The target is a bacterial nucleotidyltransferase domain-containing protein: MNANVLTKATDILKKAGCTEVYLFGSQATGHAHANSDVDLGVFGLSPSLFFRTHFELENALNMKVDLVDFDYERSFYEMLNSIGELKKIG

The starting design is a 92-residue minibinder: SAIEAVEEFIEALEENDIEDVDSEEFVDSINDAIDESSDFSDDFKEDLKTQLFQFLTILKKNLAMPETNSPAVLKPPAIEFLKDLAEQMKNN

Computed backbone of the complex, before any changes:
Amino acid sequence: MNANVLTKATDILKKAGCTEVYLFGSQATGHAHANSDVDLGVFGLSPSLFFRTHFELENALNMKVDLVDFDYERSFYEMLNSIGELKKIG
Amino acid sequence: SAIEAVEEFIEALEENDIEDVDSEEFVDSINDAIDESSDFSDDFKEDLKTQLFQFLTILKKNLAMPETNSPAVLKPPAIEFLKDLAEQMKNN
Repeated sequence: MNANVLTKATDILKKAGCTEVYLFGSQATGHAHANSDVDLGVFGLSPSLFFRTHFELENALNMKVDLVDFDYERSFYEMLNSIGELKKIG
Repeated sequence: SAIEAVEEFIEALEENDIEDVDSEEFVDSINDAIDESSDFSDDFKEDLKTQLFQFLTILKKNLAMPETNSPAVLKPPAIEFLKDLAEQMKNN
């Protein structure tokens, strides 16, 4: 994955108020294909900003993005963290 | 009114599973009410419609790919978006 993509994503998510930003899924495990989604997990995002922020990410990155709010999916975060499949990017 | 149309969508989401709500129909009704509003500037109407377009686009994507986010997880942020939208209309 292009390092500029991760920098753009982090900048957008931090500006939206996220306190932590993680990459997971195929991009984090090294199994990404040309059409793979960018799987991003966050803490601290206001729920009212979820859809707008997700849309902004896809538009700015020109890629499919899966955005997961770890404040709501805490057990998923804990599982990924426990098996070492999270990469903190911001 | 546009506020009443938004509140009807919130009520539908509060009473039903989000995958069972025809969100596109509710958004269309809200857009129509926005267009008919005499209290909103043209710029504000376009801003509201843009927010609704972005919301619907992402909601449809997530509902089509449930392995990423379960439908139940989408309901709280959808309701909070709509509540914020209604507050923007009230504070115009």

The site centres on a hydrophobic patch formed by the target's Pro47, Phe50, Phe51 and Phe55, with Tyr72 alongside and the charged Arg52, Glu58, Asp66 and Glu73 around it. The binder covers it with its third and fourth helices and the loop between them. All structures and outcomes here are computed, so experiments might show something different.

How do Q54L and P77V affect complex formation? The binder's Gln54 rests on target Phe55, and its Pro77 on target Pro47, Phe50 and Phe51. The complex is predicted to be strongly disfavoured, so the starting sequence remains the working design. Leu54 adds a contact with target Arg52 and Val77 one with Tyr72, so the contacts do not explain the loss.

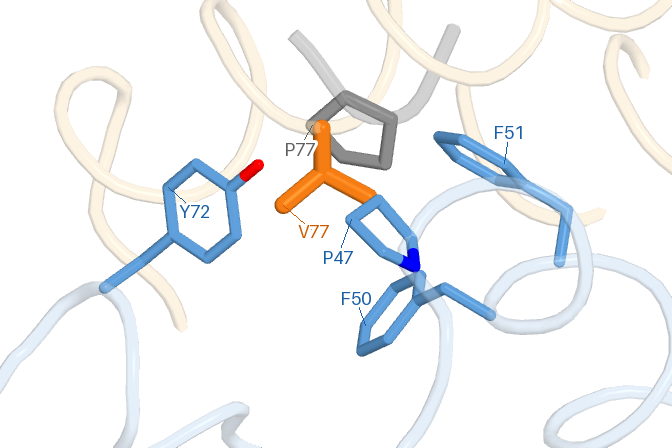
P77V beside target Pro47, Phe50, Phe51 and Tyr72, with the old side chain gray, the new one orange and target residues blue. The close-ups each come from a single predicted structure, whose polar contacts are dashed; some don't hold up in repeat predictions, and the text doesn't count them.

Is the mutant with Q51F and F55I a poorer binder than the working design? Binder Gln51 hydrogen-bonds to target Arg52, and binder Phe55 lies against target Phe51. Yes, it is predicted to be far poorer, and is dropped. It cannot be placed reliably on the target, so neither mutation can be singled out.

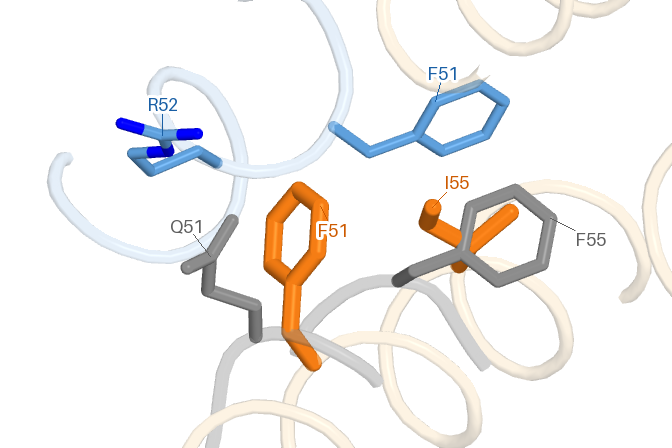
Q51F and F55I laid onto the earlier design's pose, near target Phe51 and Arg52.

Do F53L and S70R affect binding? Binder Phe53 touches target Phe55, while Ser70 in the loop only grazes target Glu73. They don't appear to: predicted binding is about the same, and neither is kept. Arg70 forms a salt bridge with Glu73, but Leu53 has no lasting contact, and the binder's Lys61 and Asn69 lose bonds to target Val65, Asp66 and Leu67. Gains and losses may cancel.

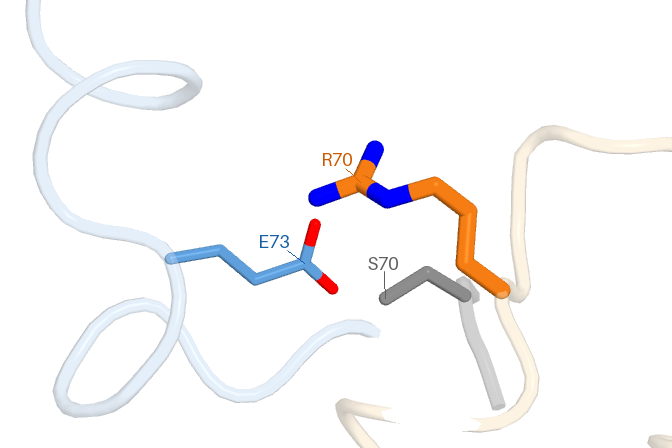
S70R with target Glu73.

Would Q51E and K61H mature affinity? Binder Gln51 bonds to target Arg52, while Lys61 pairs with target Glu58 and Asp66 and bonds to the Val65 backbone. No, predicted affinity erodes sharply, and the pair is discarded. Glu51 gains a salt bridge to Arg52, but His61 keeps only a hydrogen bond to Glu58. A short, mostly neutral histidine probably serves this acidic edge less well than lysine.

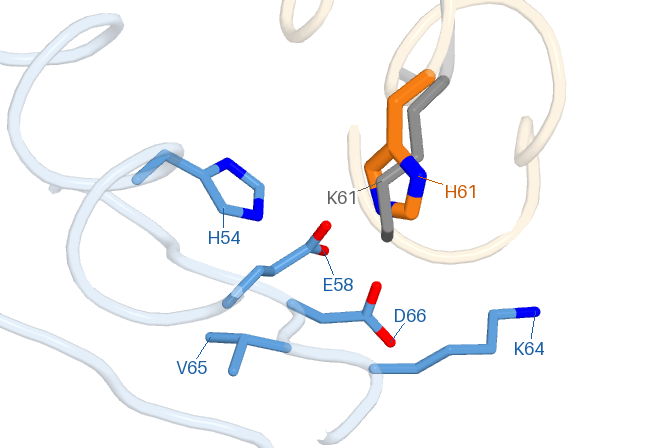
K61H among target His54, Glu58, Val65 and Asp66.

What does P77L do to complex formation? Pro77, in the binder's fourth helix, sits on target Pro47, Phe50 and Phe51. The complex is predicted to be favoured, and this mutant becomes the working design. Leu77 keeps those partners and reaches target Tyr72, while binder Val73, Phe81 and Asp84 gain contacts with target Tyr72, Phe51 and Ser48, respectively. Valine reaches the same residues in a much poorer mutant, so either leucine's longer, more helix-friendly side chain matters or the accompanying Q54L is costly.

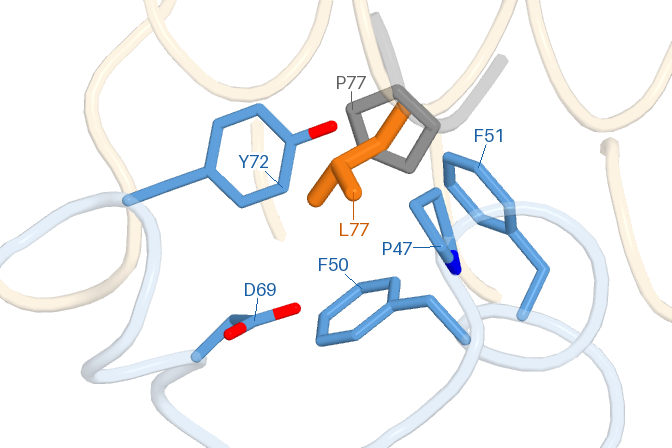
P77L among target Pro47, Phe50, Phe51 and Tyr72.

Do Q54D and S70N make a poorer binder? Binder Gln54 leans on target Phe55, and Ser70 now hydrogen-bonds to target Glu73 through both backbone and side chain. Yes, modelled binding is poorer, and the working design stands. Asp54 still meets Phe55, but Asn70 only brushes Glu73, and binder Phe81 leaves target Phe51. The lost hydrogen bonds are a plausible cause.

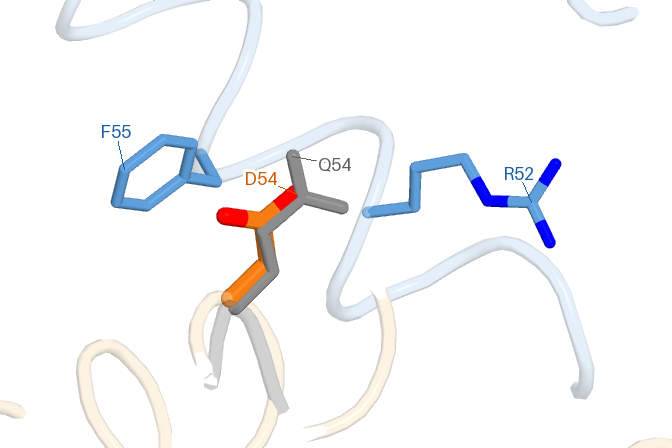
Q54D beside target Arg52 and Phe55.

Do T57Y and D84H alter how the binder binds? Its Thr57 contacts target Phe55, and its Asp84 target Ser48. They seem to: predicted binding weakens, so both are left behind. Tyr57 and His84 keep the same partners, which leaves the cause unclear, though the bulkier rings find nothing new to touch.

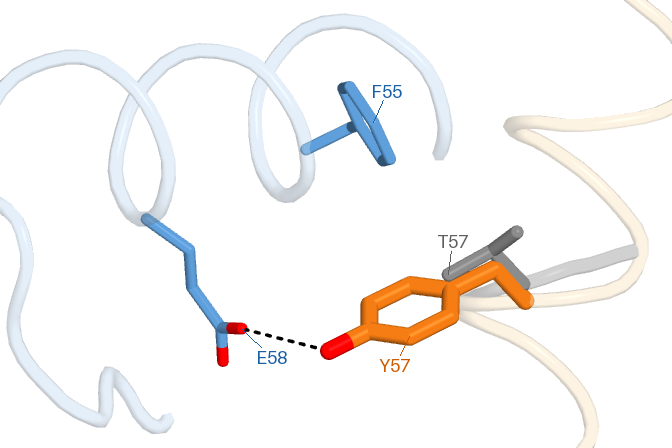
T57Y near target Phe55 and Glu58.

Would Q54E and M65K count as affinity-maturing? Binder Gln54 rests on target Phe55, while Met65 in the loop has no consistent partner. Yes, predicted affinity rises, and both join the working design. Glu54 stays on Phe55 and forms a salt bridge with target Arg52, which loses its bond to binder Gln51. Lys65 pairs with target Asp37 and Asp66. Each mutation supplies a complementary charge, and either or both could account for the gain.

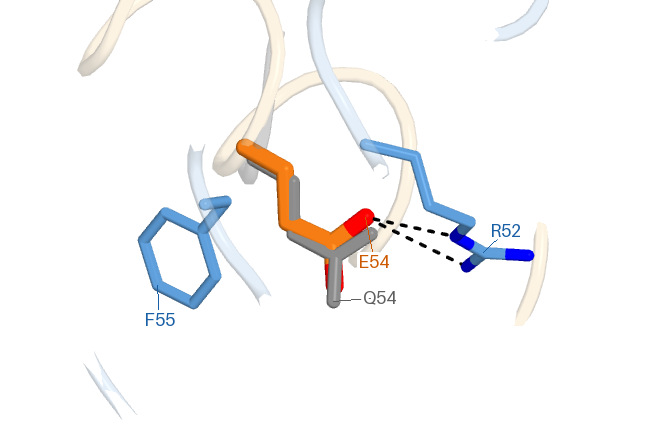
Q54E with target Arg52 and Phe55.

How does complex formation respond to T68K? Thr68, in the binder's loop, lies against target Asp66. It is predicted to be essentially unaffected, so threonine stays. Lys68 forms salt bridges with target Asp39 and Asp66 and touches Val68, and binder Lys61 regains its bridge to Asp66. With Lys65 already serving that acidic patch, further pairing may only just repay the cost of shedding water.

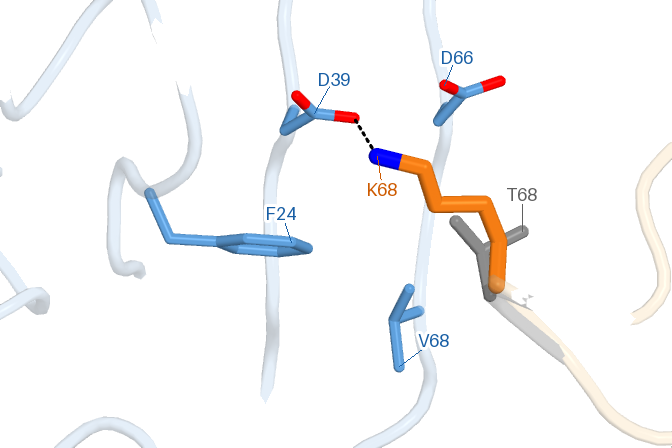
T68K among target Phe24, Asp39, Asp66 and Val68.

Is the mutant with N69T and P76H a poorer binder? Binder Asn69 hydrogen-bonds to the backbone of target Leu67, and Pro76 touches target Tyr72. No, it is predicted to bind better, and it becomes the working design. Thr69 only skims target Phe50, Leu67 and Glu73, His76 stays on Tyr72, and binder Leu74 now reaches target Phe51. The fourth helix may settle more closely on the hydrophobic patch, though neither mutation is tested alone.

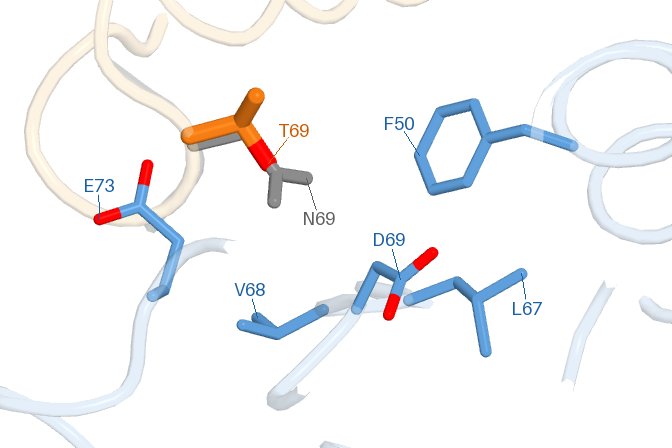
N69T near target Phe50, Leu67 and Glu73.

Do E54Y and K61R make a difference to binding? Binder Glu54 pairs with target Arg52 and touches Phe55, while Lys61 lies along target His54 and pairs with Glu58. Apparently so: computed binding weakens, and neither is adopted. Tyr54 keeps Phe55 but forfeits the salt bridge, Arg61 keeps Glu58 but leaves His54, and binder Thr57 comes off target Phe55. Any of these losses could contribute.

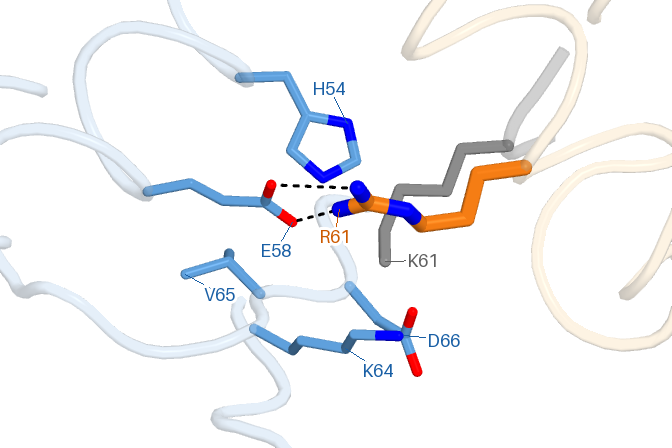
K61R among target His54, Glu58, Val65 and Asp66.

Would F55I and K61Y mature affinity? Binder Phe55 meets target Phe51, and Lys61 engages target His54 and Glu58. No, affinity is expected to erode, so the working design is unchanged. Ile55 still touches Phe51, and Tyr61 contacts His54 and hydrogen-bonds to target Asp66 and the Val65 backbone. These bonds may not make up for losing the Glu58 salt bridge and an aromatic ring against Phe51.

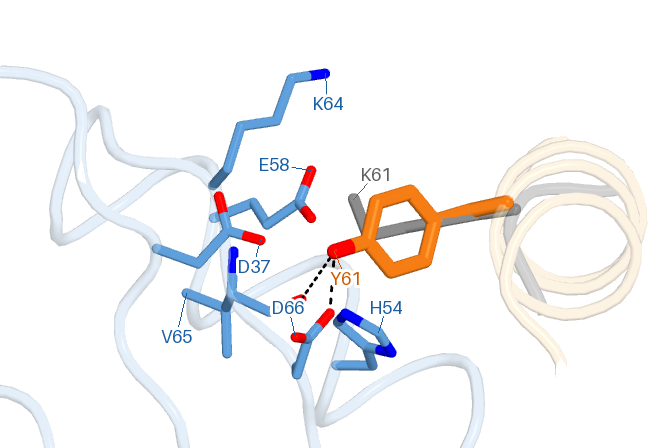
K61Y among target His54, Glu58, Val65 and Asp66.

What happens to complex formation with S70H and H76W? Binder Ser70 hydrogen-bonds to target Glu73, and His76 rests on target Tyr72. It is predicted to be disfavoured, and the mutant is set aside. Trp76 adds target Pro47, but His70 retains only the backbone bond, and binder Val73 loses both Tyr72 and Glu73. Larger side chains may disturb the fit where the loop enters the helix.

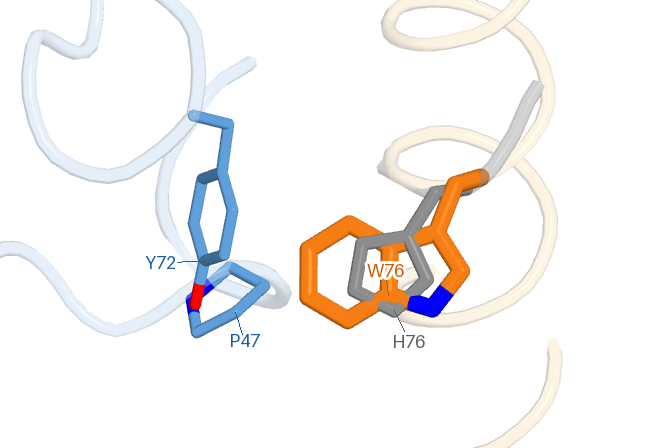
H76W with target Pro47 and Tyr72.

Is the binder poorer with T50Y and E54D? Its Thr50 hardly reaches target Arg52, while Glu54 pairs with that arginine and touches target Phe55. Yes, predicted binding is poorer, and neither is retained. Tyr50 finds no stable partner, and Asp54 keeps Phe55 without the salt bridge. Aspartate has the same charge as glutamate but, one carbon shorter, probably lacks the reach.

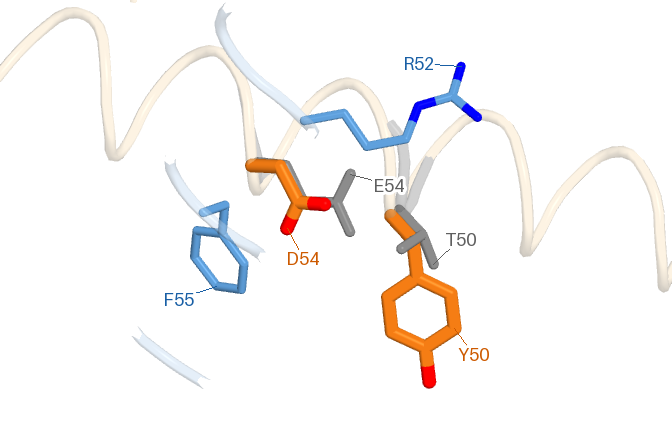
E54D and T50Y near target Arg52 and Phe55.

Do K61Y and S70Y influence binding? Binder Lys61 contacts target His54 and Glu58, and Ser70 bonds to target Glu73. They seem to: modelled binding weakens, and the working design stays. Tyr61 again trades the Glu58 salt bridge for hydrogen bonds to target Val65 and Asp66, and Tyr70 holds Glu73 only through a backbone bond. Both mutants carrying Tyr61 fare worse, which suggests that the charge matters, without isolating it.

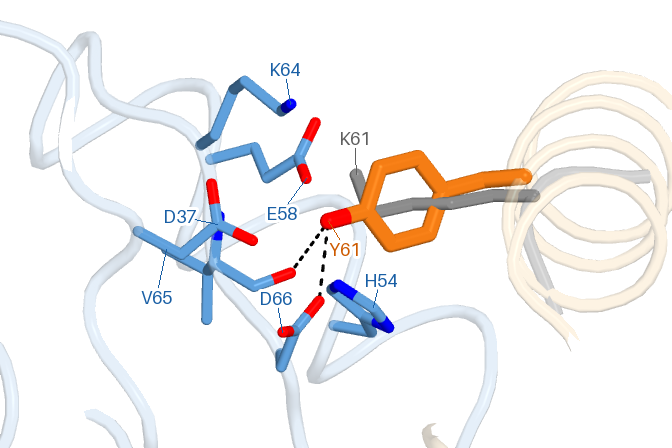
K61Y with target Asp37, His54, Glu58, Val65 and Asp66.

Would E54F and F55I be affinity-maturing? Binder Glu54 engages target Arg52 and Phe55, and binder Phe55 lies on target Phe51. No, predicted affinity falls steeply, and both are rejected. Phe54 touches the same target residues without a salt bridge, Ile55 remains on Phe51, and binder Gln51 recovers its bond to Arg52. The missing charge may be compounded by isoleucine, which is smaller than phenylalanine and branches next to the backbone.

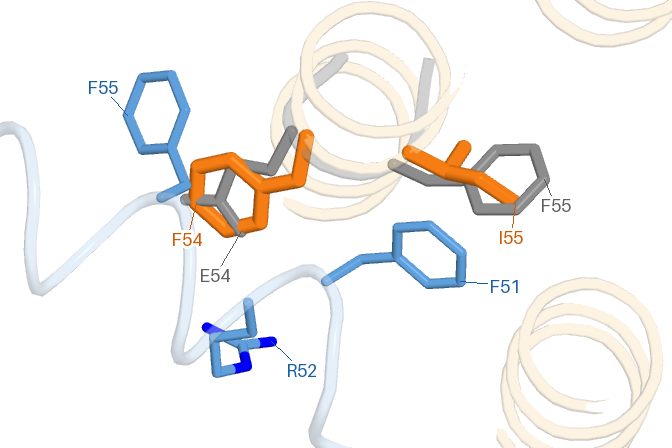
E54F and F55I beside target Phe51, Arg52 and Phe55.

The best design overall, predicted to bind far better than the start, carries Q54E, M65K, N69T, P76H and P77L: SAIEAVEEFIEALEENDIEDVDSEEFVDSINDAIDESSDFSDDFKEDLKTQLFEFLTILKKNLAKPETTSPAVLKHLAIEFLKDLAEQMKNN

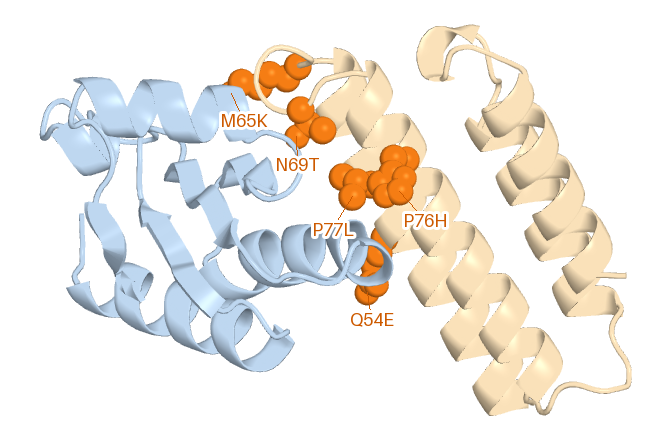
The final complex, with the target pale blue, the binder pale orange and side chains that differ from the start as orange spheres.

The predictions favour a binder that covers the target's aromatic patch with hydrophobic side chains from two helices. The binder's Phe55, Ile58, Leu59, Leu74, Leu77, Ala78 and Phe81 surround target Phe51, while its Phe53, Thr57 and Ile58 cover target Phe55. Leucine at binder position 77 has the clearest support, as the only improvement made by a single mutation. Nearby, the binder's Thr69 and His76 are favoured as a pair.

Around that core, the predictions favour polar side chains of matching charge and length: glutamate at binder position 54 for target Arg52, lysine at 61 for target Glu58, lysine at 65 for target Asp37 and Asp66, and a small serine at 70 to hydrogen-bond with target Glu73.

They argue against shortening or neutralising the binder's Glu54, replacing its Lys61, putting isoleucine at 55, or placing rings at 57 or 70, although all of these warnings come from paired mutations. Extra salt bridges from binder positions 68 and 70 bring no net predicted gain in the mutants tried, so a new contact alone is not enough reason to keep a mutation.